Minibinder candidates against IL17F

The target is IL17F, with the sequence: ILEAAVSAFGCLEGVSSHGCLNQKDPKFPTTVKVDIRISNSDRAFGMVHDVRNRSLAPWDYRLDEDPNRFPRVIADAQCRLSGCVSPLGQEDHSLNSVPIKQEILVLRREQRGCVPSYRLEKRVITVGCTCVTPVIQHQS

The starting binder has the sequence: HEEEEDEDEIVRERFELELGGRKLEINVEAEPSLLPEALAAVQVIAYIIAQTGEPGSFTMTPEQIRRFVEEFRRLLQ

Backbone model:
Amino acid sequence: ILEAAVSAFGCLEGVSSHGCLNQKDPKFPTTVKVDIRISNSDRAFGMVHDVRNRSLAPWDYRLDEDPNRFPRVIADAQCRLSGCVSPLGQEDHSLNSVPIKQEILVLRREQRGCVPSYRLEKRVITVGCTCVTPVIQHQS
Amino acid sequence: HEEEEDEDEIVRERFELELGGRKLEINVEAEPSLLPEALAAVQVIAYIIAQTGEPGSFTMTPEQIRRFVEEFRRLLQ
């Protein structure tokens, strides 16, 4: 689904379609095409948003969009509170909300001529927040 | 001699995989001699998709795939 669209965008947005198709080389490089789709994505995403509101360290998502990165959109969590939600629904400042970090891999797409180039990159994101007791610095 | 050595034929393989609570449908188009590289690329790409949930389509040369897989192994160690 995206292969044709990506090719059209690449040719229309900044690379002449004549340059990619009219090269004097008798053959394009041999390539492998991989297309991956998700069968149940809508249901899984719906369930994730419910947890962020029910957490005692609730969070919101900030969307980071980059057209030259796969995935194009990364949802990065931001803790909503500095403290935690008490059982009565009020903020308890004796506890701390802290982000849960995770390293993910992302793929950078670079247009070098007619064949796209890919590079892997590590990126740290926040996947959510958790409620913890404060860190107390003790002198021994 | 038979003509079973016709390597310009493109093979289409379809896989299903479940990662991180997501069911992935994977379609690969490659010459038969490149299927091992294609499967290695699938593993890396499926890993990324499982983390983020964004589907994707990619076209790579064998050299790009080898670098891609090697970088993946290095980054996970």
């Amino acid at each position: 689904i995206l292969e044709a669209a990506v090719s059209a965008f690449g040719c229309l947005e900044g690379v002449s379609s004549h340059g990619c198709l009219n090269q004097k080389d008798p053959k394009f490089p041999t390539t492998v095409k991989v297309d991956i789709r998700i069968s149940n994505s809508d249901r899984a995403f719906g369930m994730v948003h419910d947890v962020r509101n029910r957490s005692l360290a609730p969070w919101d998502y900030r969307l980071d969009e980059d057209p030259n990165r796969f995935p194009r959109v990364i949802a990065d969590a931001q803790c909503r509170l500095s403290g935690c939600v008490s059982p009565l629904g009020q903020e308890d400042h004796s506890l701390n909300s802290v982000p849960i970090k995770q390293e993910i891999l992302v793929l950078r797409r670079e247009q070098r001529g007619c064949v796209p180039s890919y590079r892997l990159e590590k990126r740290v994101i926040t996947v959510g927040c958790t409620c913890v007791t404060p860190v107390i610095q003790h002198q021994s | 001699h038979e003509e079973e050595e016709d390597e310009d034929e493109i093979v289409r393989e379809r896989f299903e995989l479940e990662l991180g609570g997501r069911k992935l449908e994977i379609n690969v188009e490659a010459e038969p001699s490149l299927l091992p590289e294609a499967l290695a690329a699938v593993q890396v790409i499926a890993y990324i998709i499982a983390q983020t949930g964004e589907p994707g389509s990619f076209t790579m040369t064998p050299e790009q795939i080898r670098r891609f897989v090697e970088e993946f192994r290095r980054l996970l160690q």

All structures and binding effects here are computed predictions, and none has been measured.

1. V28→A + P62→Y + E71→F in the binder is predicted to reduce affinity compared with the starting design, our reference. V28 on strand 2 grazes target K33, while on helix 3, P62 grazes target T30 and E71 rests on target L120. The aromatics may crowd these sites, but the candidate has no reliable pose to confirm it.

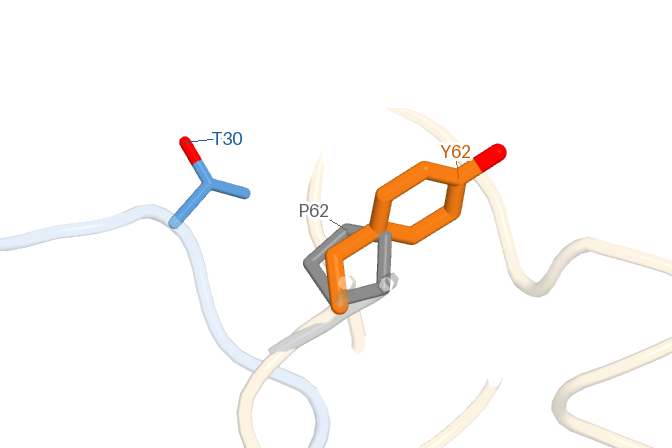
P62→Y near target T30, overlaid on the reference pose, with the old side chain gray, the new one orange and the target blue. Here and below, any dashes link polar atoms that lie close in one sampled model; the text follows the consensus of the predictions, so the two can differ.

2. L34→Y + E54→K + F72→M makes the binder stick less tightly in the model. L34 on helix 2 covers target V32, and F72 on helix 3 covers target L105. Loop residue E54 hydrogen-bonds to the backbone of target R72 and V73, which lysine, unable to accept hydrogen bonds, probably cannot reproduce. The new pose is uncertain.

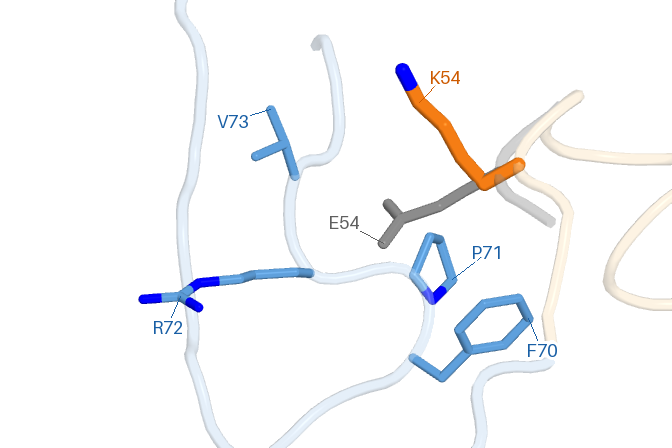
E54→K beside target F70, P71, R72 and V73.

3. With I26→K + N27→D + E29→D, engagement is predicted to be impaired, and no dependable pose emerges. In the reference, N27 and E29 on strand 2 pair backbone to backbone with target D35 and K33, and I26 meets target I36. Putting charge against that hydrophobic residue, and an acid near target D35, could both be costly.

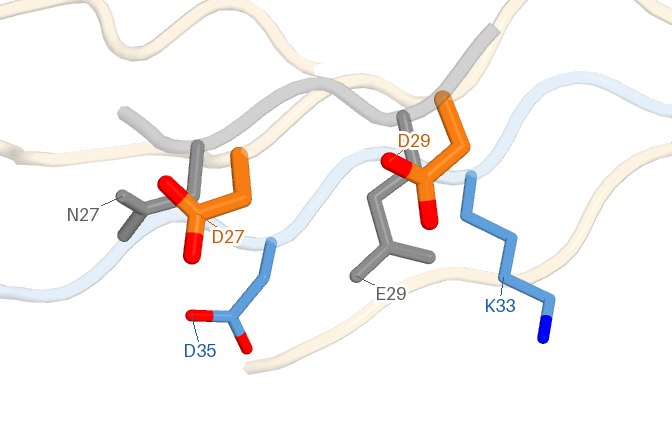
E29→D and N27→D by target K33 and D35, overlaid on the reference pose.

4. The computed effect of K23→E + L34→M + F68→A is a reduction in binding. K23 on strand 2 pairs with the backbone of target S39, L34 covers target V32, and F68 on helix 3 lies against target L107 and L120. Alanine may leave too little nonpolar surface there, though the new contacts are unresolved.

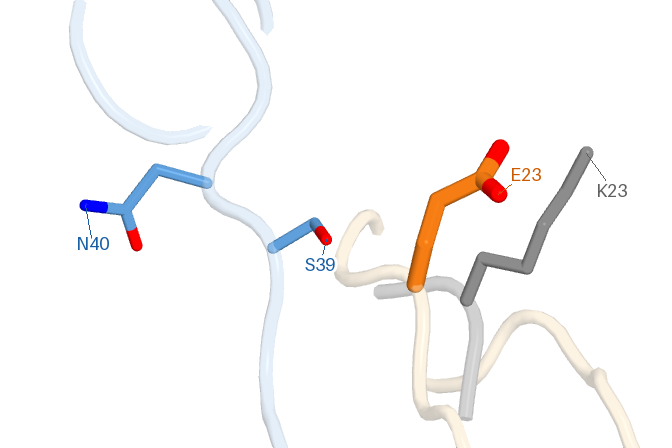
K23→E near target S39 and N40.

5. The modelled grip of V42→A + P55→S + P62→R tightens, making this candidate the reference. In the loop before strand 3, S55 keeps proline's contact with target R37 and adds a hydrogen bond to the backbone of target I38. R62 gains a backbone bond to target T30, and binder L24 now reaches target I38. The added bonds plausibly outweigh the lighter contact of A42, on helix 2, with target V34.

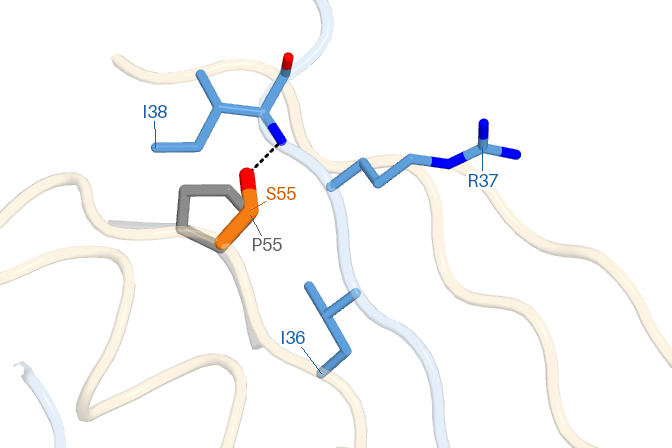
P55→S beside target I36, R37 and I38.

6. K23→Q + T52→L + M60→Y probably impairs binding. K23 pairs with target S39, and T52 on helix 2 touches target P71. M60 on strand 3 pairs with target V32 and leans on target Y118, where a rigid ring may fit worse than flexible methionine. The candidate's placement is too uncertain to tell.

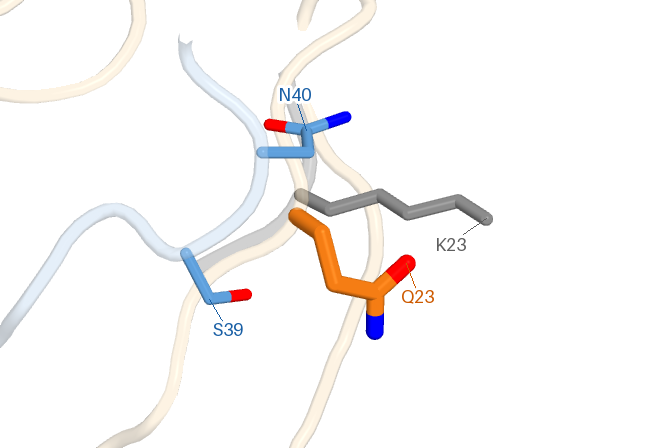
K23→Q near target S39 and N40.

7. E4→D + G21→E + E31→Q is predicted to reduce affinity sharply, leaving no credible pose. E4 on helix 1 and G21 in a loop have no steady target contact, and loop residue E31 touches target T30. These contacts do not explain the loss, although the turn may need glycine's flexibility.

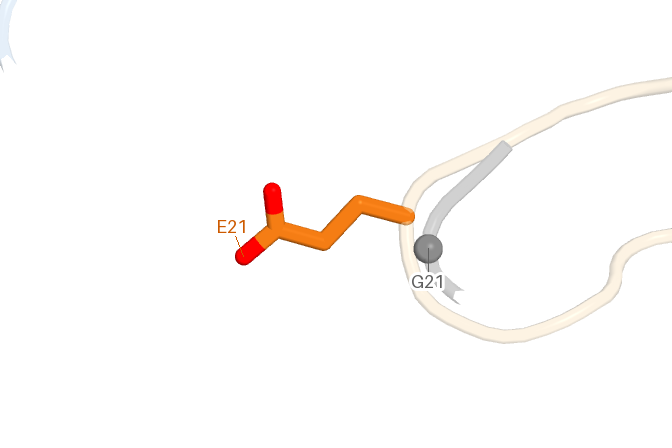
G21→E, with no target residue close enough to draw.

8. E25→D + N27→T + E31→P makes the binder stick more tightly in the model and becomes the reference. D25 and T27 on strand 2 retain the backbone pairing with target R37 and D35. P31 trades contact with target T30 for a graze of target T31, and binder R62 loses its bond to target T30. The contacts show no clear gain; threonine may favor the strand shape, and proline may stiffen the loop.

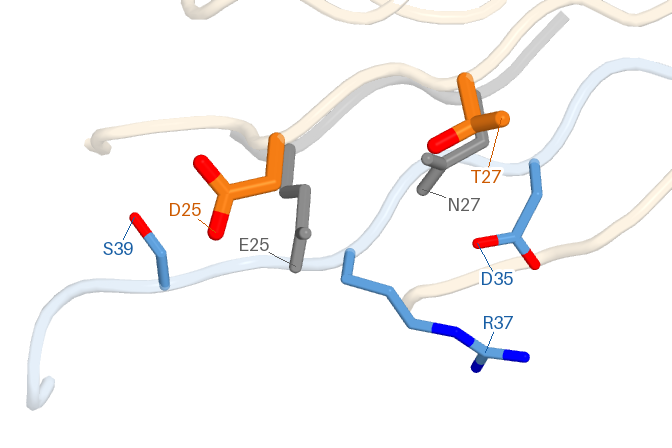
E25→D and N27→T opposite target D35, R37 and S39.

9. With A46→G + F58→L + L75→A, engagement is expected to be severely impaired. F58 on strand 3 nestles among target F70, L107 and Y118, L75 on helix 3 meets target L105, L120 and K122, and A46 on helix 2 grazes target I36. The pose is unresolved, but every replacement removes nonpolar bulk, and glycine can destabilize a helix.

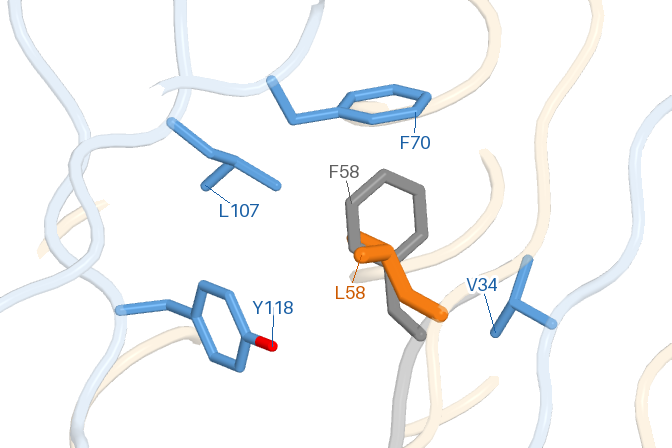
F58→L among target V34, F70, L107 and Y118.

10. The computed effect of I26→A + L34→T + I45→V is a large reduction in binding. A26 still touches target I36, but T34 only brushes target V32. On helix 2, V45 keeps target I36 and loses target V34, as A42 also loses that valine. The shorter side chains appear to leave this hydrophobic strand poorly covered.

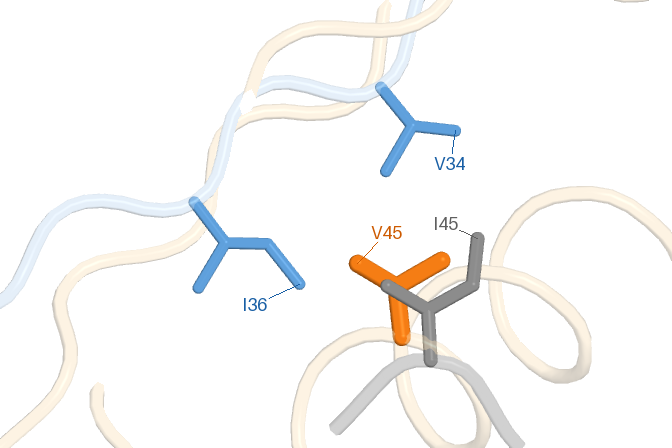
I45→V next to target V34 and I36.

11. The modelled grip of A46→S + F58→M + T61→I loosens greatly, with no trustworthy pose. A46 sits near target I36, and loop residue T61 touches target V115. Methionine, like leucine earlier, lacks the flat ring that F58 sets against target F70 and Y118, a possible common cause.

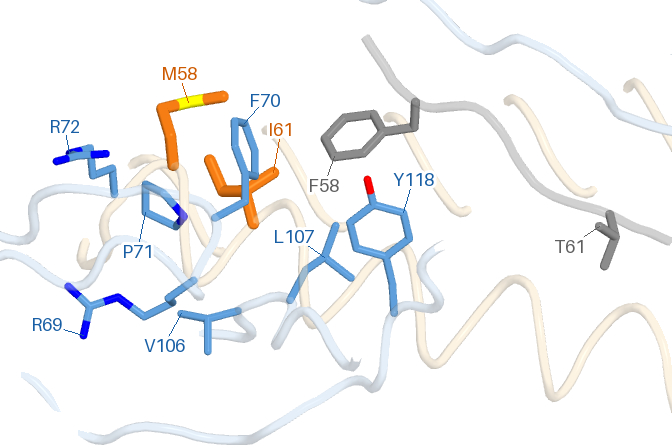
F58→M and T61→I with target F70, L107 and Y118, overlaid on the reference pose.

12. K23→Y + E54→W + T61→Q probably impairs binding substantially. K23 bonds to target S39 through its backbone, and T61 touches target V115. E54 lies on target F70 and P71 and bonds to the backbone of target R72, an interaction tryptophan is unlikely to keep. The new arrangement cannot be placed with confidence.

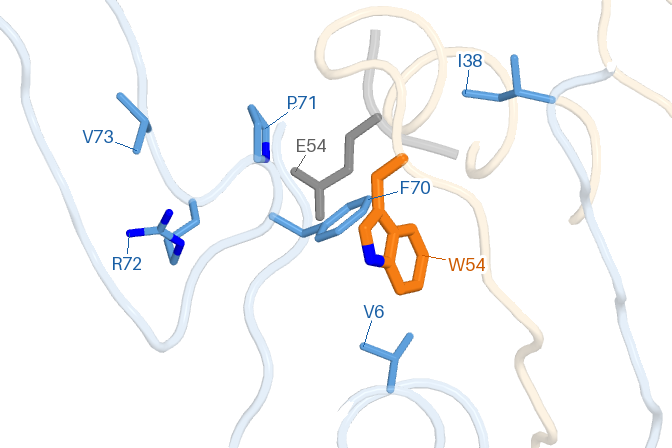
E54→W beside target I38, F70, P71 and R72.

13. L24→F + A30→M + E54→Y is predicted to reduce affinity greatly. On strand 2, L24 fits against target I36 and I38, and A30 against target V32. Larger residues may crowd the paired strands, and the carboxylate at binder position 54 is again removed. Without a reliable pose, both explanations remain tentative.

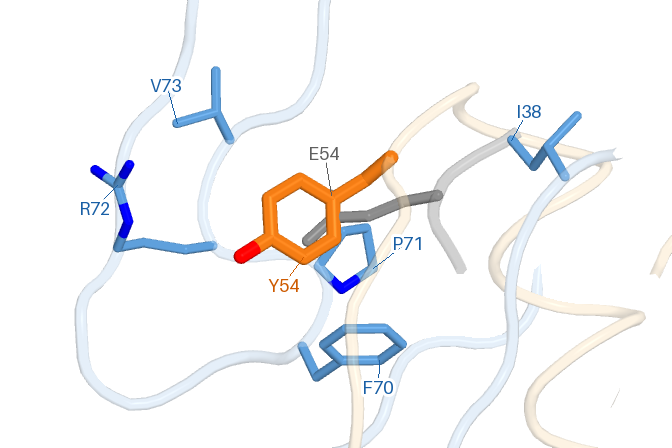
E54→Y beside target I38, F70, P71 and R72.

14. L34→V + A42→F + T61→Y makes the binder stick far less tightly in the model, and its pose is uncertain. The original residues meet target V32, V34 and V115, respectively. Binder position 42 has accommodated valine and alanine, so phenylalanine may be too large for it.

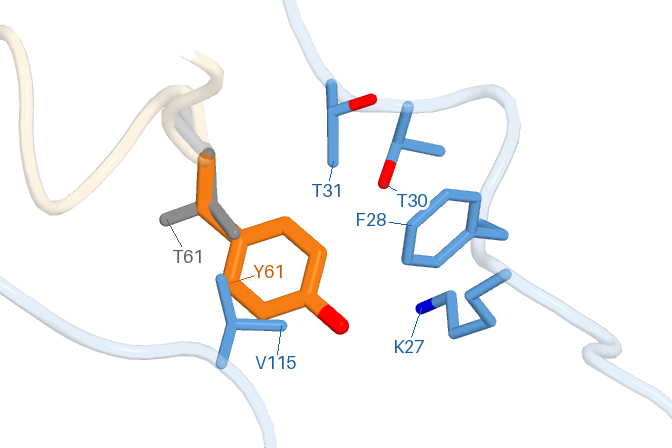
T61→Y near target T30, T31 and V115, overlaid on the reference pose.

15. With E7→D + E16→F + F72→Y, engagement is predicted to be impaired. Binder positions 7 (helix 1) and 16 (strand 1) make no lasting target contact before or after. Y72 keeps target L105 but loses the contact F72 has with target L120, suggesting that a hydroxyl suits this nonpolar patch poorly.

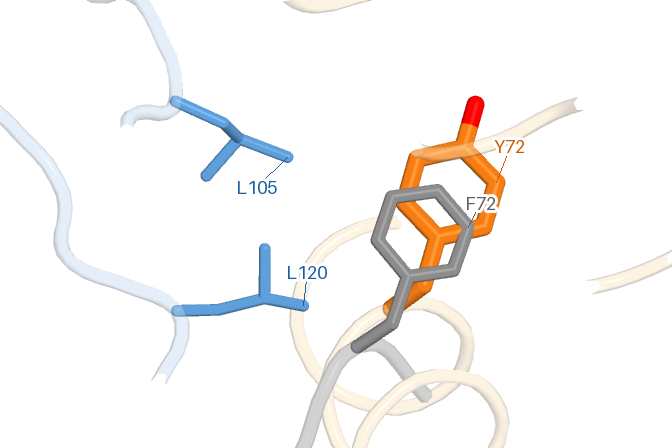
F72→Y by target L105 and L120.

16. The computed effect of T59→E + F68→L is an improvement in binding, and this candidate becomes the reference. On strand 3, E59 keeps threonine's contact with target T31, adds a hydrogen bond to it and reaches target K33, whose positive charge suits glutamate. L68 retains target L120 but gives up target L107. The new polar contacts may outweigh the lost packing.

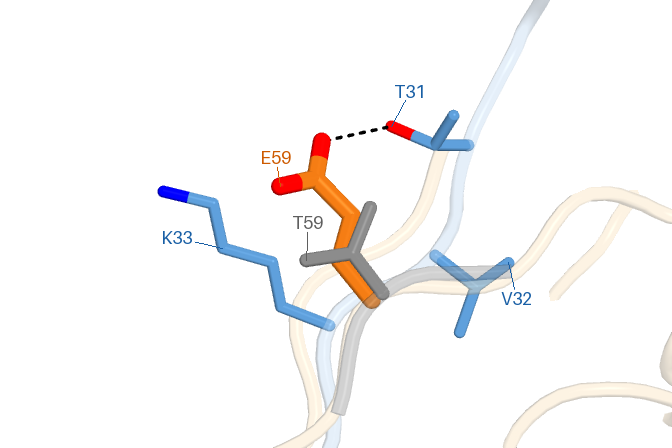
T59→E beside target T31, V32 and K33.

17. The modelled grip of L24→V + I48→V + I49→A tightens, and the reference takes on all three replacements. V24 and, on helix 2, A49 both release target I36 while keeping target I38; A49 also keeps target F70. V48 adds target V106 to its contacts with target F70 and L105. Binder I45 now reaches target L107 and A42 regains target V34, suggesting that smaller side chains let the helix settle closer.

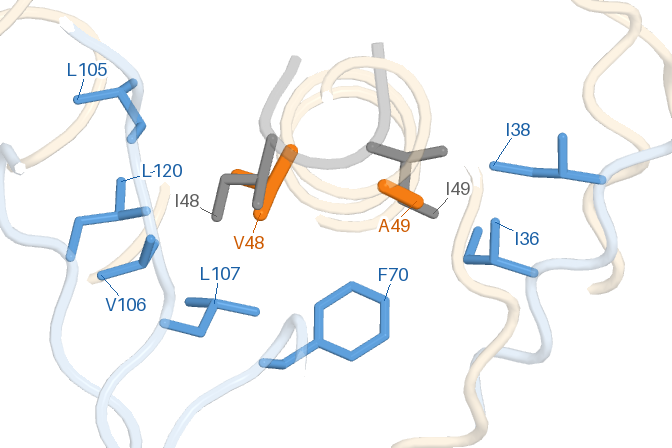
I48→V and I49→A among target I36, I38, F70, L105, V106 and L107.

18. A38→V + R62→K probably makes little difference to binding, so the reference stands. Alanine and valine on helix 2 both contact target V32, and arginine and lysine both just skim target T30. Elsewhere, binder L34 loses target V32, while binder R67 moves away from the like charge of target R119; these shifts may offset each other.

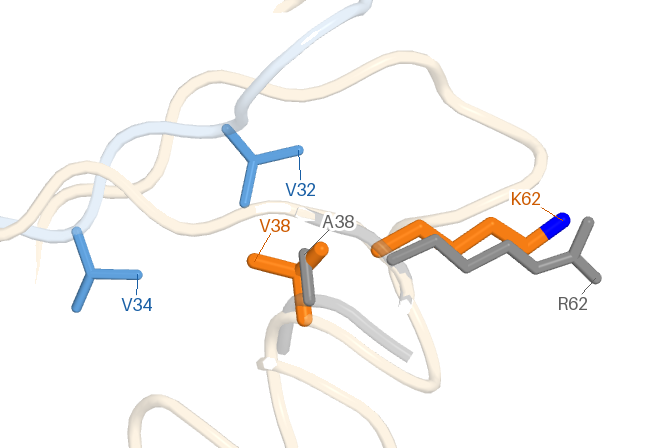
A38→V near target V32 and V34.

The best design is candidate 17, which carries the replacements of candidates 5, 8, 16 and 17 and is predicted to bind far better than the start: HEEEEDEDEIVRERFELELGGRKVDITVEAPPSLLPEALAAAQVIAYVAAQTGESGSFEMTREQIRRLVEEFRRLLQ

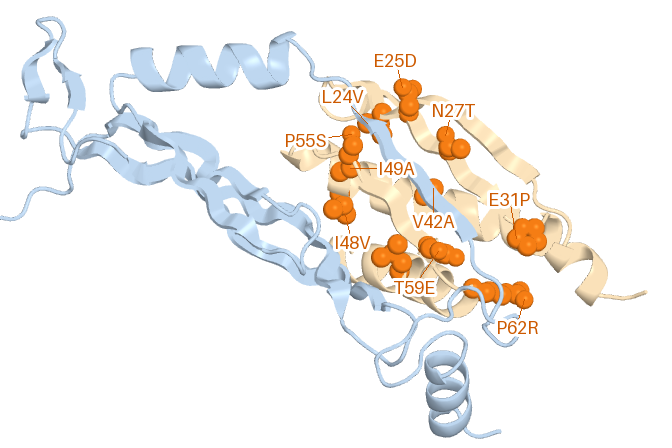
The final complex, with the target pale blue, the binder pale orange and side chains that differ from the start as orange spheres.

The predictions favor a binder that flanks the target's V32–S39 stretch with two strands. Binder positions 23, 25, 27 and 29 pair through their backbones on one side, and 56, 58 and 60 on the other. Hydrophobic side chains cover the target's nonpolar face: binder I26, L34 and I45 over target V32, V34 and I36; aromatic F58 by target F70, L107 and Y118; and L68, F72 and L75 around target L105 and L120. Compact residues are favored at binder positions 24, 42, 48 and 49.

At the margins, the models favor hydrogen-bonding side chains: binder E54 and S55 to the target backbone, E59 to target T31 beside K33, and E71, which forms a salt bridge with target R119.

The predictions argue against losing the ring at binder position 58 or the acid at 54, trimming the cover at 26, 34 and 45 together, and adding bulk at 24, 30 or 42. Replacing binder G21 or T61 also looks risky. Because replacements always come in groups, each single-position preference remains an inference.